# Fitting an antibody to a PqqD family chaperone

How does an antibody grip a surface that mixes oily side chains, charged groups and bare backbone? Covering the oily parts pays, but every polar group stripped of water needs a new partner. That is the problem posed by the strands and helices of our target, a PqqD family peptide modification chaperone from Paraliobacillus. All structures and outcomes here are a model's in silico predictions, not measurements.

Target sequence: MINSQLTNQQMYIQSKDNVIHSNEQKQMVVNMDNGTCYDLGEIGQVIWEVLSMAATIDQIVTILTTEFEVTNEECRSIVEQFITELLATGLIETDQESR

Starting antibody Fv: VH: QVQLVQSGAEVKKPGSSVKVSCKASGGTSNNFITSWVRQAPGQGLEWMGWIFTDIGVPNYAQKFQGRVIITADESSNTAYMELNSLKSEDTAVYYCAKYSDDDDDDDNPGTSEIVSIWGQGTMVTVSS VL: DIVLTQTPLSLPVSLGDQASISCRSSQSLFYFFNGSQLHWYLQKPGQSPKLLIYKVSNRASGVPDRFSGSGSGTDFTLKISRVEAEDLGVYFCSQDYGGTHMTFGAGTKLELK

Backbone model:
């Protein structure tokens, strides 16, 4: 039964009013309303760009394992921590499943 | 290397406001963050907030939200911290601080990614 | 906010002693993208803080090799192999995860017995 598994996959998307702000030393996402920010790093920038459209953790992991030499298990752990941190800061949000 | 020079010491009465300036000189303009940290006499360091000096967006520590205003003037390379409704507990040395403006090299890897440049400090005394 | 707890708060030493200062974080400082953003500063009397160790174990420019940093997760240590008079002052650990909301330990005063 595939339908129940699909409805359990959570999608995530960038919140509104965030911009990338960078110089030679730092790449950050900054919320323009309150100055909340997160220093992305190289892998974090890729994840952030994917989240410009709604994406599941599996989709993000697939893209990262294609672009970097990491195992699926290591990559999933990284993505889950990153998503958790970005949710806590409000820089991303959950997106509702399409019905 | 960027150097930070702050405005002089101030003596204030309770209920008033203070505005401390922090002028950056001697570096390139690619360092866009200025932080403000204070230290009460005999106490530790307390982060107040920071500002993205090129876009003018501040972020404040929760303790100071509503009392602190951090601003920047790019034309003069100067950041400002204003603290309102002063109390005797606000007596402290106020520091500005920035990331290093130098590129990384073998001798100094990674120092451009952390707060390493501090102003000389500004003593603010709040007394009746 | 991430709380950093330093121990001891006062560390009396004789010149030439080894010294060890602990910094414990209320949550893990392991960040996949940026490493552990745990830093050490030295503040001498009447002076601004100066960066000593960055990202756990890297010495800032001009810092002698008698200083070393170590640790991971929530537990971090600064060691001085042979204390010299110029090392006296207050040591602070700090963290600045993601470039926001810096926090500092309360400081450890390294002073002569």
């Amino acid at each position: 039964m595939i339908n129940s598994q699909l409805t359990n996959q959570q999608m995530y998307i960038q919140s509104k009013d965030n911009v990338i702000h960078s110089n030679e030393q730092k790449q950050m996402v900054v919320n323009m309303d309150n100055g909340t920010c997160y220093d992305l790093g190289e892998i974090g920038q890729v994840i952030w760009e994917v989240l410009s459209m709604a994406a599941t953790i599996d989709q993000i992991v697939t893209i990262l394992t294609t672009e970097f030499e990491v195992t699926n298990e290591e990559c999933r752990s990284i993505v889950e921590q990153f998503i958790t941190e970005l949710l806590a800061t409000g820089l991303i949000e959950t997106d509702q499943e399409s019905r | 290397q960027v150097q930070l020079v702050q405005s002089g010491a101030e003596v204030k009465k309770p209920g008033s406001s203070v505005k401390v300036s922090c002028k950056a000189s001697g570096g390139t303009s690619n360092n866009f963050i200025t932080s403000w940290v204070r230290q009460a006499p005999g106490q530790g360091l307390e982060w107040m907030g920071w500002i993205f000096t090129d876009i003018g967006v501040p972020n404040y520590a929760q303790k100071f939200q509503g009392r602190v205003i951090i601003t920047a003037d790019e034309s003069s390379n100067t950041a400002y911290m204003e603290l309102n409704s002063l109390k005797s507990e606000d007596t402290a040395v106020y520091y500005c601080a920035k990331y290093s403006d130098d590129d990384d090299d073998d001798d100094n890897p990674g120092t451009s990614e952390i707060v390493s440049i501090w102003g000389q400090g500004t003593m603010v005394t709040v007394s009746s | 906010d991430i709380v950093l707890t330093q121990t001891p708060l006062s560390l009396p030493v004789s010149l030439g002693d080894q010294a060890s200062i602990s910094c414990r974080s209320s949550q893990s400082l392991f960040y996949f993208f940026n490493g552990s953003q745990l830093h050490w500063y030295l503040q001498k009397p009447g002076q601004s803080p100066k960066l000593l160790i960055y990202k756990v174990s890297n010495r800032a420019s001009g810092v002698p090799d008698r200083f070393s940093g170590s640790g991971s997760g929530t537990d971090f240590t600064l060691k001085i192999s042979r204390v010299e008079a110029e090392d006296l002052g207050v040591y602070f650990c700090s963290q600045d995860y993601g470039g926001t909301h810096m926090t500092f330990g309360a400081g450890t005063k390294l002073e002569l017995k």

H: and L: mark the antibody's heavy and light chains, each numbered sequentially, and residues without a prefix belong to the target. Each variant is built on and compared with the reference, the best design so far. Its mutations carry forward only if it becomes the new reference.

1. What do H:N108D, H:G110Y and H:S112Y do in CDR-H3? The starting design has no reliable pose, so the old residues have no assignable contacts. The variant ranks lower. It also lacks a settled pose, which leaves the cause unclear.

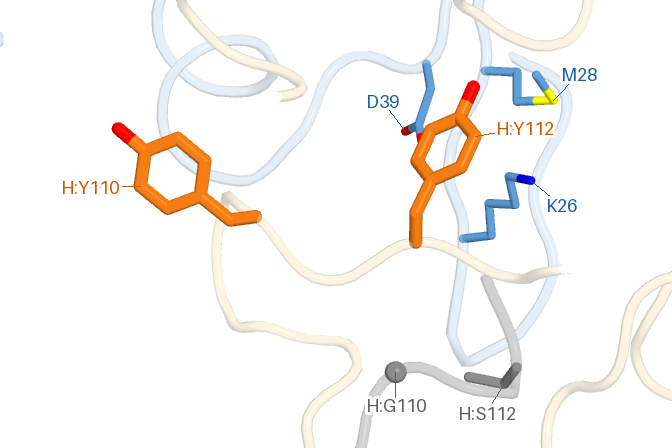
H:S112Y and H:G110Y near K26, M28 and D39, with the old binder laid onto the new pose, old side chains gray, new ones orange and target residues blue. Throughout, dashed lines are the polar contacts of just the one model drawn; the text follows the consensus of the predictions, so the two can differ.

2. What about H:I55G and H:V57G in CDR-H2, with L:Y31K in CDR-L1? Again, the old contacts are unknown. The set is predicted to be deleterious. Glycines may loosen the loop, but there is no dependable pose to check this against.

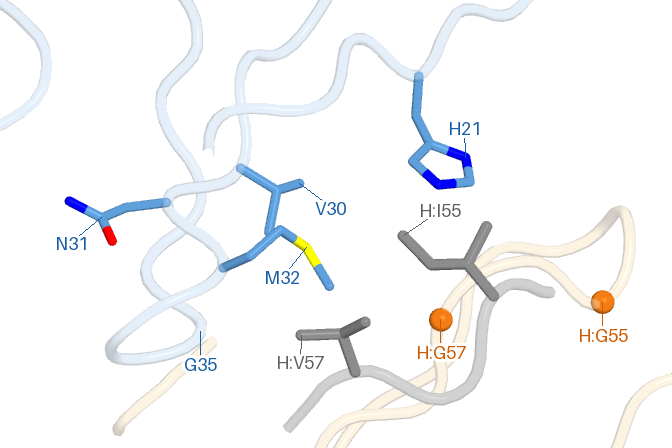
H:V57G and H:I55G with H21, V30, M32 and G35.

3. How do H:F32I, H:I55Y and H:E113D fare, one in each heavy-chain CDR? With no known contacts to start from, they are predicted to be harmful. The antibody's placement stays too uncertain to say why.

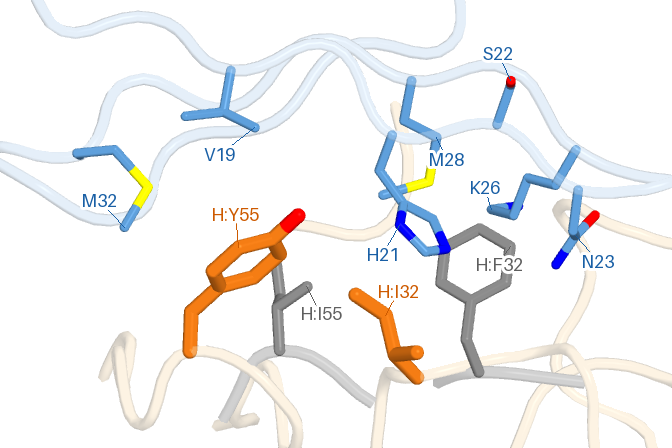
H:I55Y and H:F32I with H21, N23, M28 and M32.

4. What follows from H:P109Y, L:Y31S and L:F32V, whose old partners are likewise unknown? The variant ranks higher and becomes the reference. A pose emerges: L:V32 lies against the helix residues Q81, F82 and E85, and both its backbone and L:S31 hydrogen-bond to E85. H:Y109 only grazes G41. Smaller side chains may let CDR-L1 approach the helix, though no mutation is tested alone.

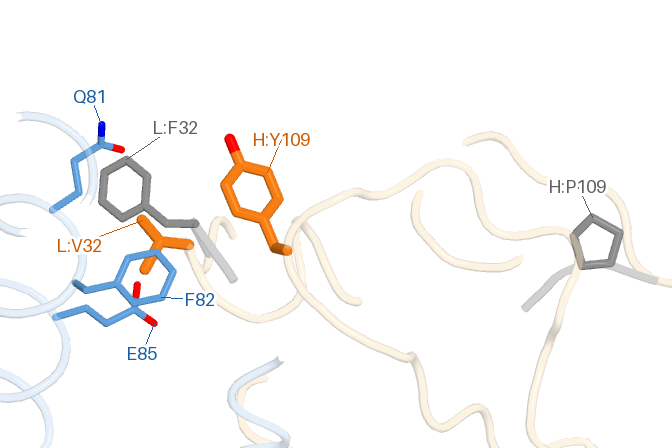
L:F32V and H:P109Y with Q81, F82 and E85, the old binder laid onto the new pose.

5. What happens with L:S31Q, L:F33V and L:G98D? L:S31 bonds to E85, L:F33 touches Y38, L40, F82, E85 and L86, and L:G98 in CDR-L3 pairs backbone to backbone with C37. The trio is predicted to stabilize the complex and joins the reference. The pose shifts, putting L:Q31 against Y38 and L:V33 against Y38 and F82, while L:D98 keeps the C37 bond. New packing elsewhere (H:W50 with C37, L:V32 with I78, L:N34 with D39) may outweigh the hydrogen bonds lost from L:Y97 to E85 and from L:G99 to C37.

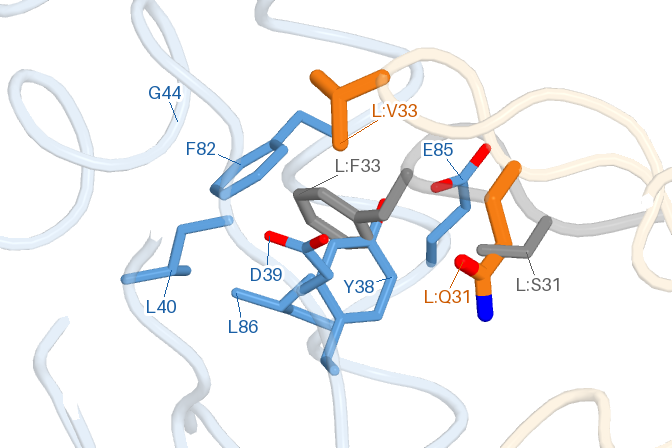
L:F33V and L:S31Q with Y38, L40, F82 and E85.

6. How does the site respond to H:F52W, L:F30I and L:V32I? H:F52 rests on V30, L:F30 brushes E85, and L:V32 nestles among I78, Q81, F82 and E85. The variant ranks far lower. No reliable pose remains, perhaps because the larger side chains at H:52 and L:32 crowd the interface.

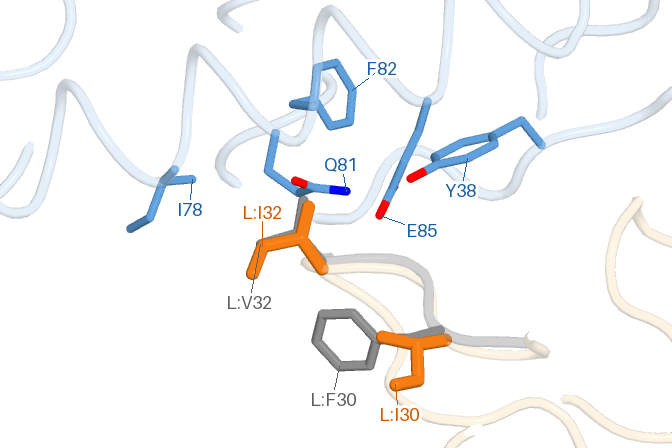
L:V32I and L:F30I with I78, Q81, F82 and E85.

7. What do H:N108E and L:V33I change? H:N108 has no lasting partner, while L:V33 touches Y38 and F82. The pair is predicted to be deleterious. Isoleucine keeps the same partners and the glutamate finds none. H:W50 loses C37, but H:N30 gains N23 and H:D103 bonds to Q25, so the contacts offer no clear explanation.

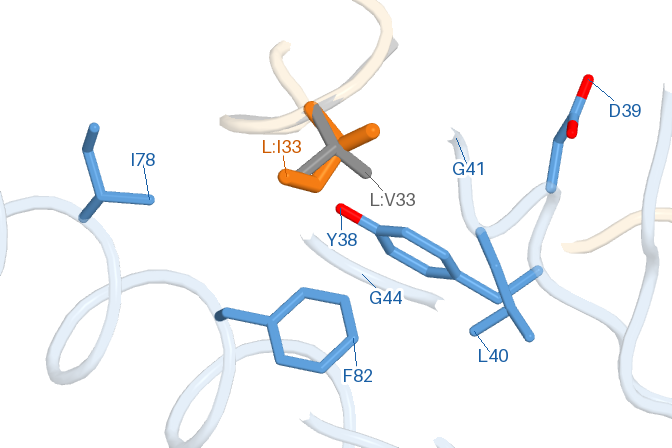
L:V33I with Y38, I78 and F82.

8. What comes of the polar mutations H:F52H, H:I55S and L:N34D? H:F52 covers V30, H:I55 covers M32, and L:N34 lies against D39 and hydrogen-bonds to its backbone. They are predicted to destabilize the complex severely. The pose becomes uncertain. Plausible causes are the loss of hydrophobic cover and a new negative charge beside the acidic D39.

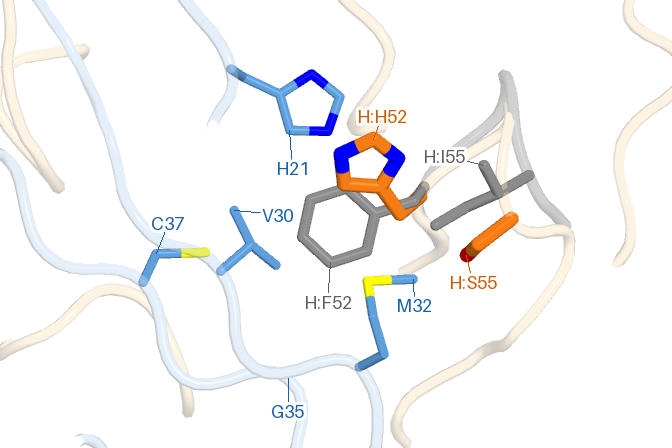
H:F52H and H:I55S with H21, V30 and M32, the variant laid onto the earlier design's pose.

9. What if L:Q31S and L:V33F restore two earlier residues? Both current side chains touch Y38, and L:V33 also meets F82. The variant ranks far lower, with no trustworthy pose. It differs from variant 4 only by L:G98D, which hints that these positions depend on one another.

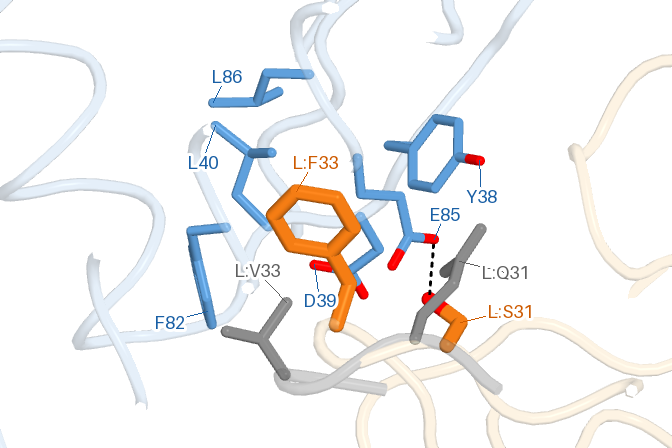
L:V33F and L:Q31S with Y38, F82, E85 and L86.

10. How do H:F52I, H:I55L and L:N34Q compare with the residues now contacting V30, M32 and D39, respectively? They are predicted to be very harmful. H:I52 and H:L55 both settle on H21 and V30, the latter leaving M32. L:Q34 touches D39 without the backbone hydrogen bond, and L:V33 loses Y38. Glutamine may be too long to make asparagine's bond.

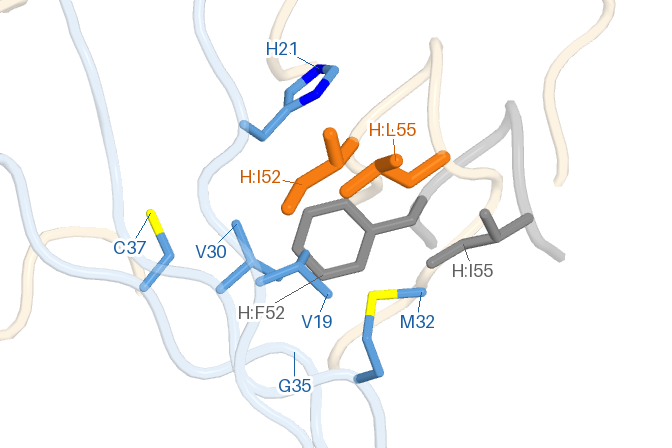
H:F52I and H:I55L with H21, V30 and M32.

11. What is the effect of H:D101T, L:V33Y and L:D98Y? H:D101 has no steady partner, L:V33 meets Y38 and F82, and L:D98 pairs with the C37 backbone. This variant ranks lower. In a shifted pose, L:Y33 touches G41, L:Y98 trades the C37 bond for Y38 and E85, and L:Q31 loses Y38. The bulky tyrosines seem to push the light-chain loops out of position.

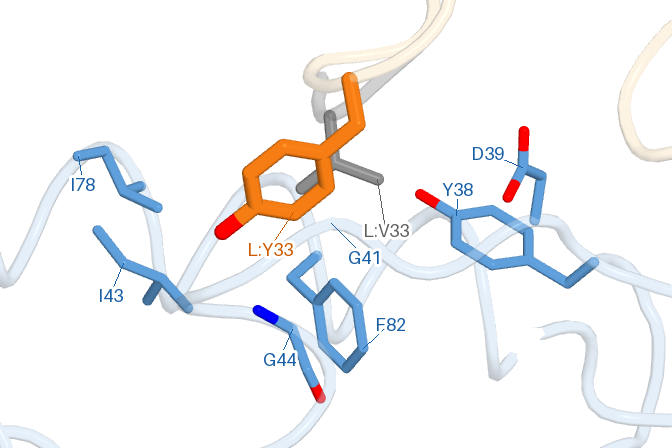
L:V33Y with Y38, G41 and F82.

12. And H:D101Q, H:S112D and L:D98E? H:D101 is unengaged, H:S112 grazes K26, and L:D98 bonds to C37. The set is predicted to be neutral, so the reference stands. L:E98 keeps the backbone bond and picks up T36 as L:T100 loses it, while CDR-H3 rearranges its contacts around Q25 and K26. These trades probably cancel.

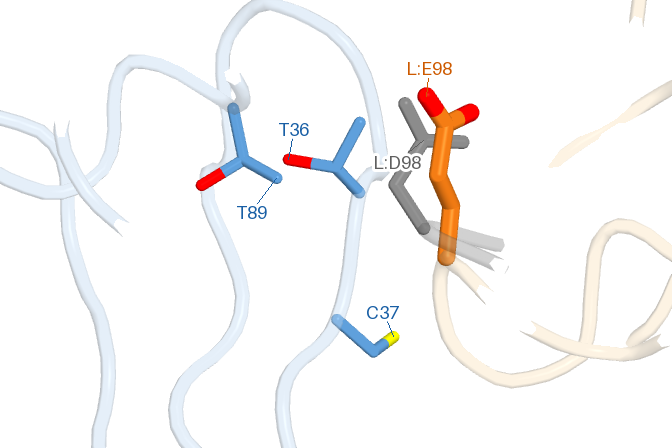
L:D98E with T36, C37 and T89.

13. What do L:Q31S and L:N34Q do together? L:Q31 leans on Y38, and L:N34 bonds to the D39 backbone. The pair is predicted to be strongly deleterious, leaving no dependable pose. Each mutation has appeared in an earlier steep drop, suggesting that the current amides help position CDR-L1.

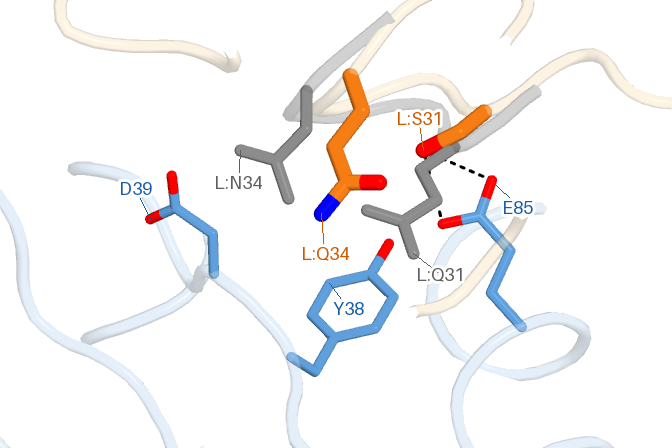
L:N34Q and L:Q31S with Y38, D39 and E85.

14. Where do H:E113H and L:V33F lead? H:E113 has no lasting contact, and L:V33 touches Y38 and F82. The pair is predicted to be beneficial and enters the reference. L:F33 now fills a hydrophobic pocket formed by the helix residues I43, G44, I47, I78 and F82, and H:N59 gains G35. Since H:H113 stays unengaged, burying the ring is the likelier cause, though it is not isolated. Variant 9 pairs the same ring with L:S31, so its value may depend on L:Q31.

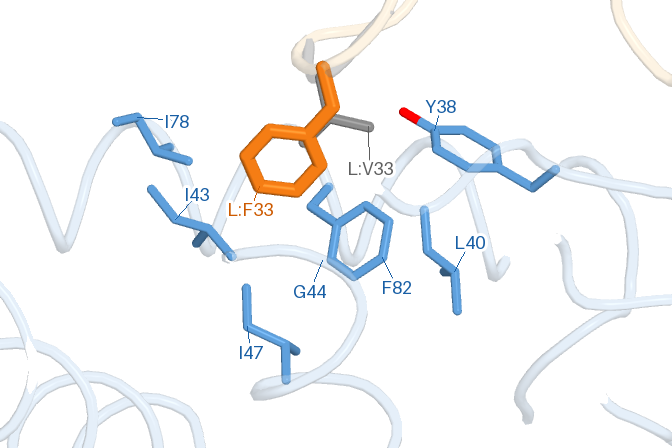
L:V33F with I43, G44, I47, I78 and F82.

15. What results from H:F52I, H:N108D and H:S112Y? H:F52 now spans H21, M28 and V30, H:N108 is free, and H:S112 skims K26 and D39. The variant ranks about level and is not kept. H:I52 holds only V30, while H:Y112 lies against N23, K26 and M28 and bonds to the N23 backbone. One ring's gain may offset the other's loss.

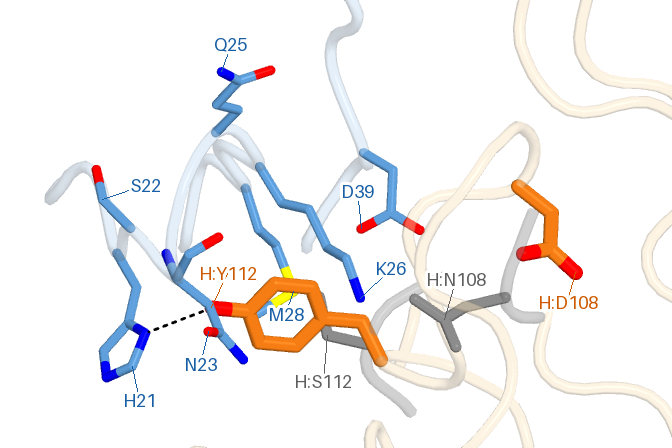
H:S112Y and H:N108D with N23, K26 and M28.

16. How do H:I55L and L:N34Q fare with H:F52 left in place? H:I55 covers M32, and L:N34 bonds to D39. They are predicted to destabilize the complex. As in variant 10, leucine leaves M32 for H21 and glutamine misses the backbone bond. Either loss could be responsible.

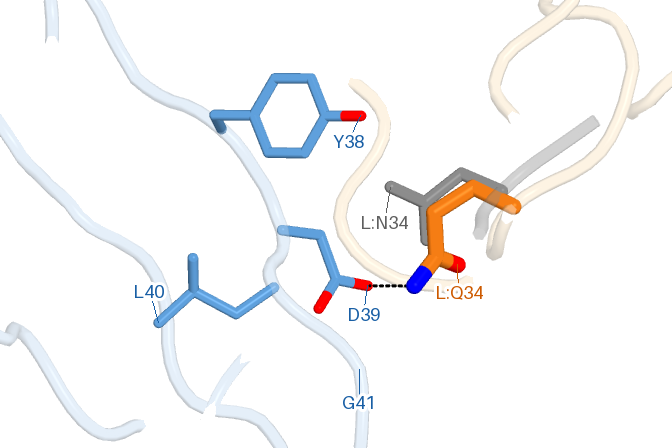
L:N34Q with Y38, D39, L40 and G41.

17. What do the larger residues of H:F32W, H:N59R and L:V32F bring? H:F32 touches H21 and M28, H:N59 touches G35, and L:V32 sits against the helix from I78 to E85. The variant ranks far lower and has no reliable pose. Crowding is a reasonable guess, consistent with variant 6.

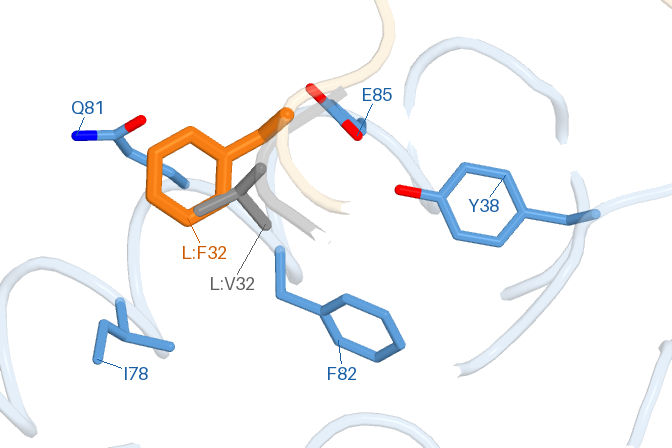
L:V32F with I78, Q81, F82 and E85.

18. What about H:D54Q, H:S112A and L:G99P? H:D54 hydrogen-bonds to H21, H:S112 skims K26 and D39, and L:G99 brushes C37. The set is predicted to be very harmful. The pose is again uncertain. Glutamine may disrupt the H21 bond, or proline may distort the backbone beside L:D98.

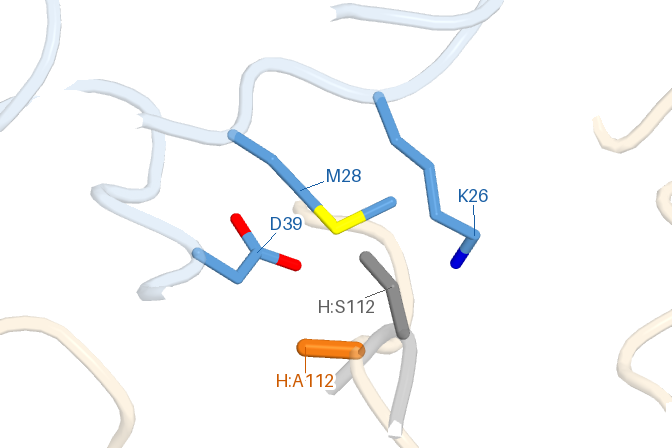
H:S112A with K26, M28 and D39.

The best design overall is variant 14, which ranks far higher than the start and has a moderately confident predicted interface. It carries H:P109Y, H:E113H, L:Y31Q, L:F32V and L:G98D, with L:F33 back to its original identity.

Final sequence: VH: QVQLVQSGAEVKKPGSSVKVSCKASGGTSNNFITSWVRQAPGQGLEWMGWIFTDIGVPNYAQKFQGRVIITADESSNTAYMELNSLKSEDTAVYYCAKYSDDDDDDDNYGTSHIVSIWGQGTMVTVSS VL: DIVLTQTPLSLPVSLGDQASISCRSSQSLFQVFNGSQLHWYLQKPGQSPKLLIYKVSNRASGVPDRFSGSGSGTDFTLKISRVEAEDLGVYFCSQDYDGTHMTFGAGTKLELK

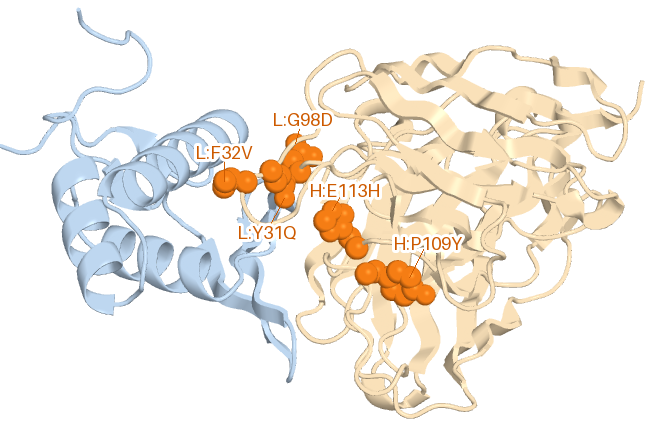
The whole final complex, with the target pale blue, the binder pale orange and side chains that differ from the start as orange spheres.

So what does this target want? At the helices, the predictions favor a closely fitted CDR-L1: glutamine at L:31 against Y38 and E85, a compact valine at L:32, and phenylalanine at L:33 in the hydrophobic pocket. Along the neighboring strand they favor hydrogen bonds to the target's backbone, from a short amide at L:34 to D39 and from the main chain of L:98 to C37. Either aspartate or glutamate at L:98 preserves that pairing.

Across the strands, the favored heavy chain supplies hydrophobic cover, with H:F32 and H:F52 over H21 and M28, H:W50 over G35 and C37, and H:I55 and H:V57 over M32. H:D54 and H:D101 add hydrogen bonds to H21 and N23.

Because the mutations come in groups, the warnings are inferences. The predictions argue against enlarging L:V32, lengthening or charging L:N34, shortening L:Q31 to serine, replacing H:I55, or placing tyrosines at L:33 and L:98 or proline at L:99. They also favor judging each side chain with its neighbors, since the same L:V33F appears in both a steep loss and a gain.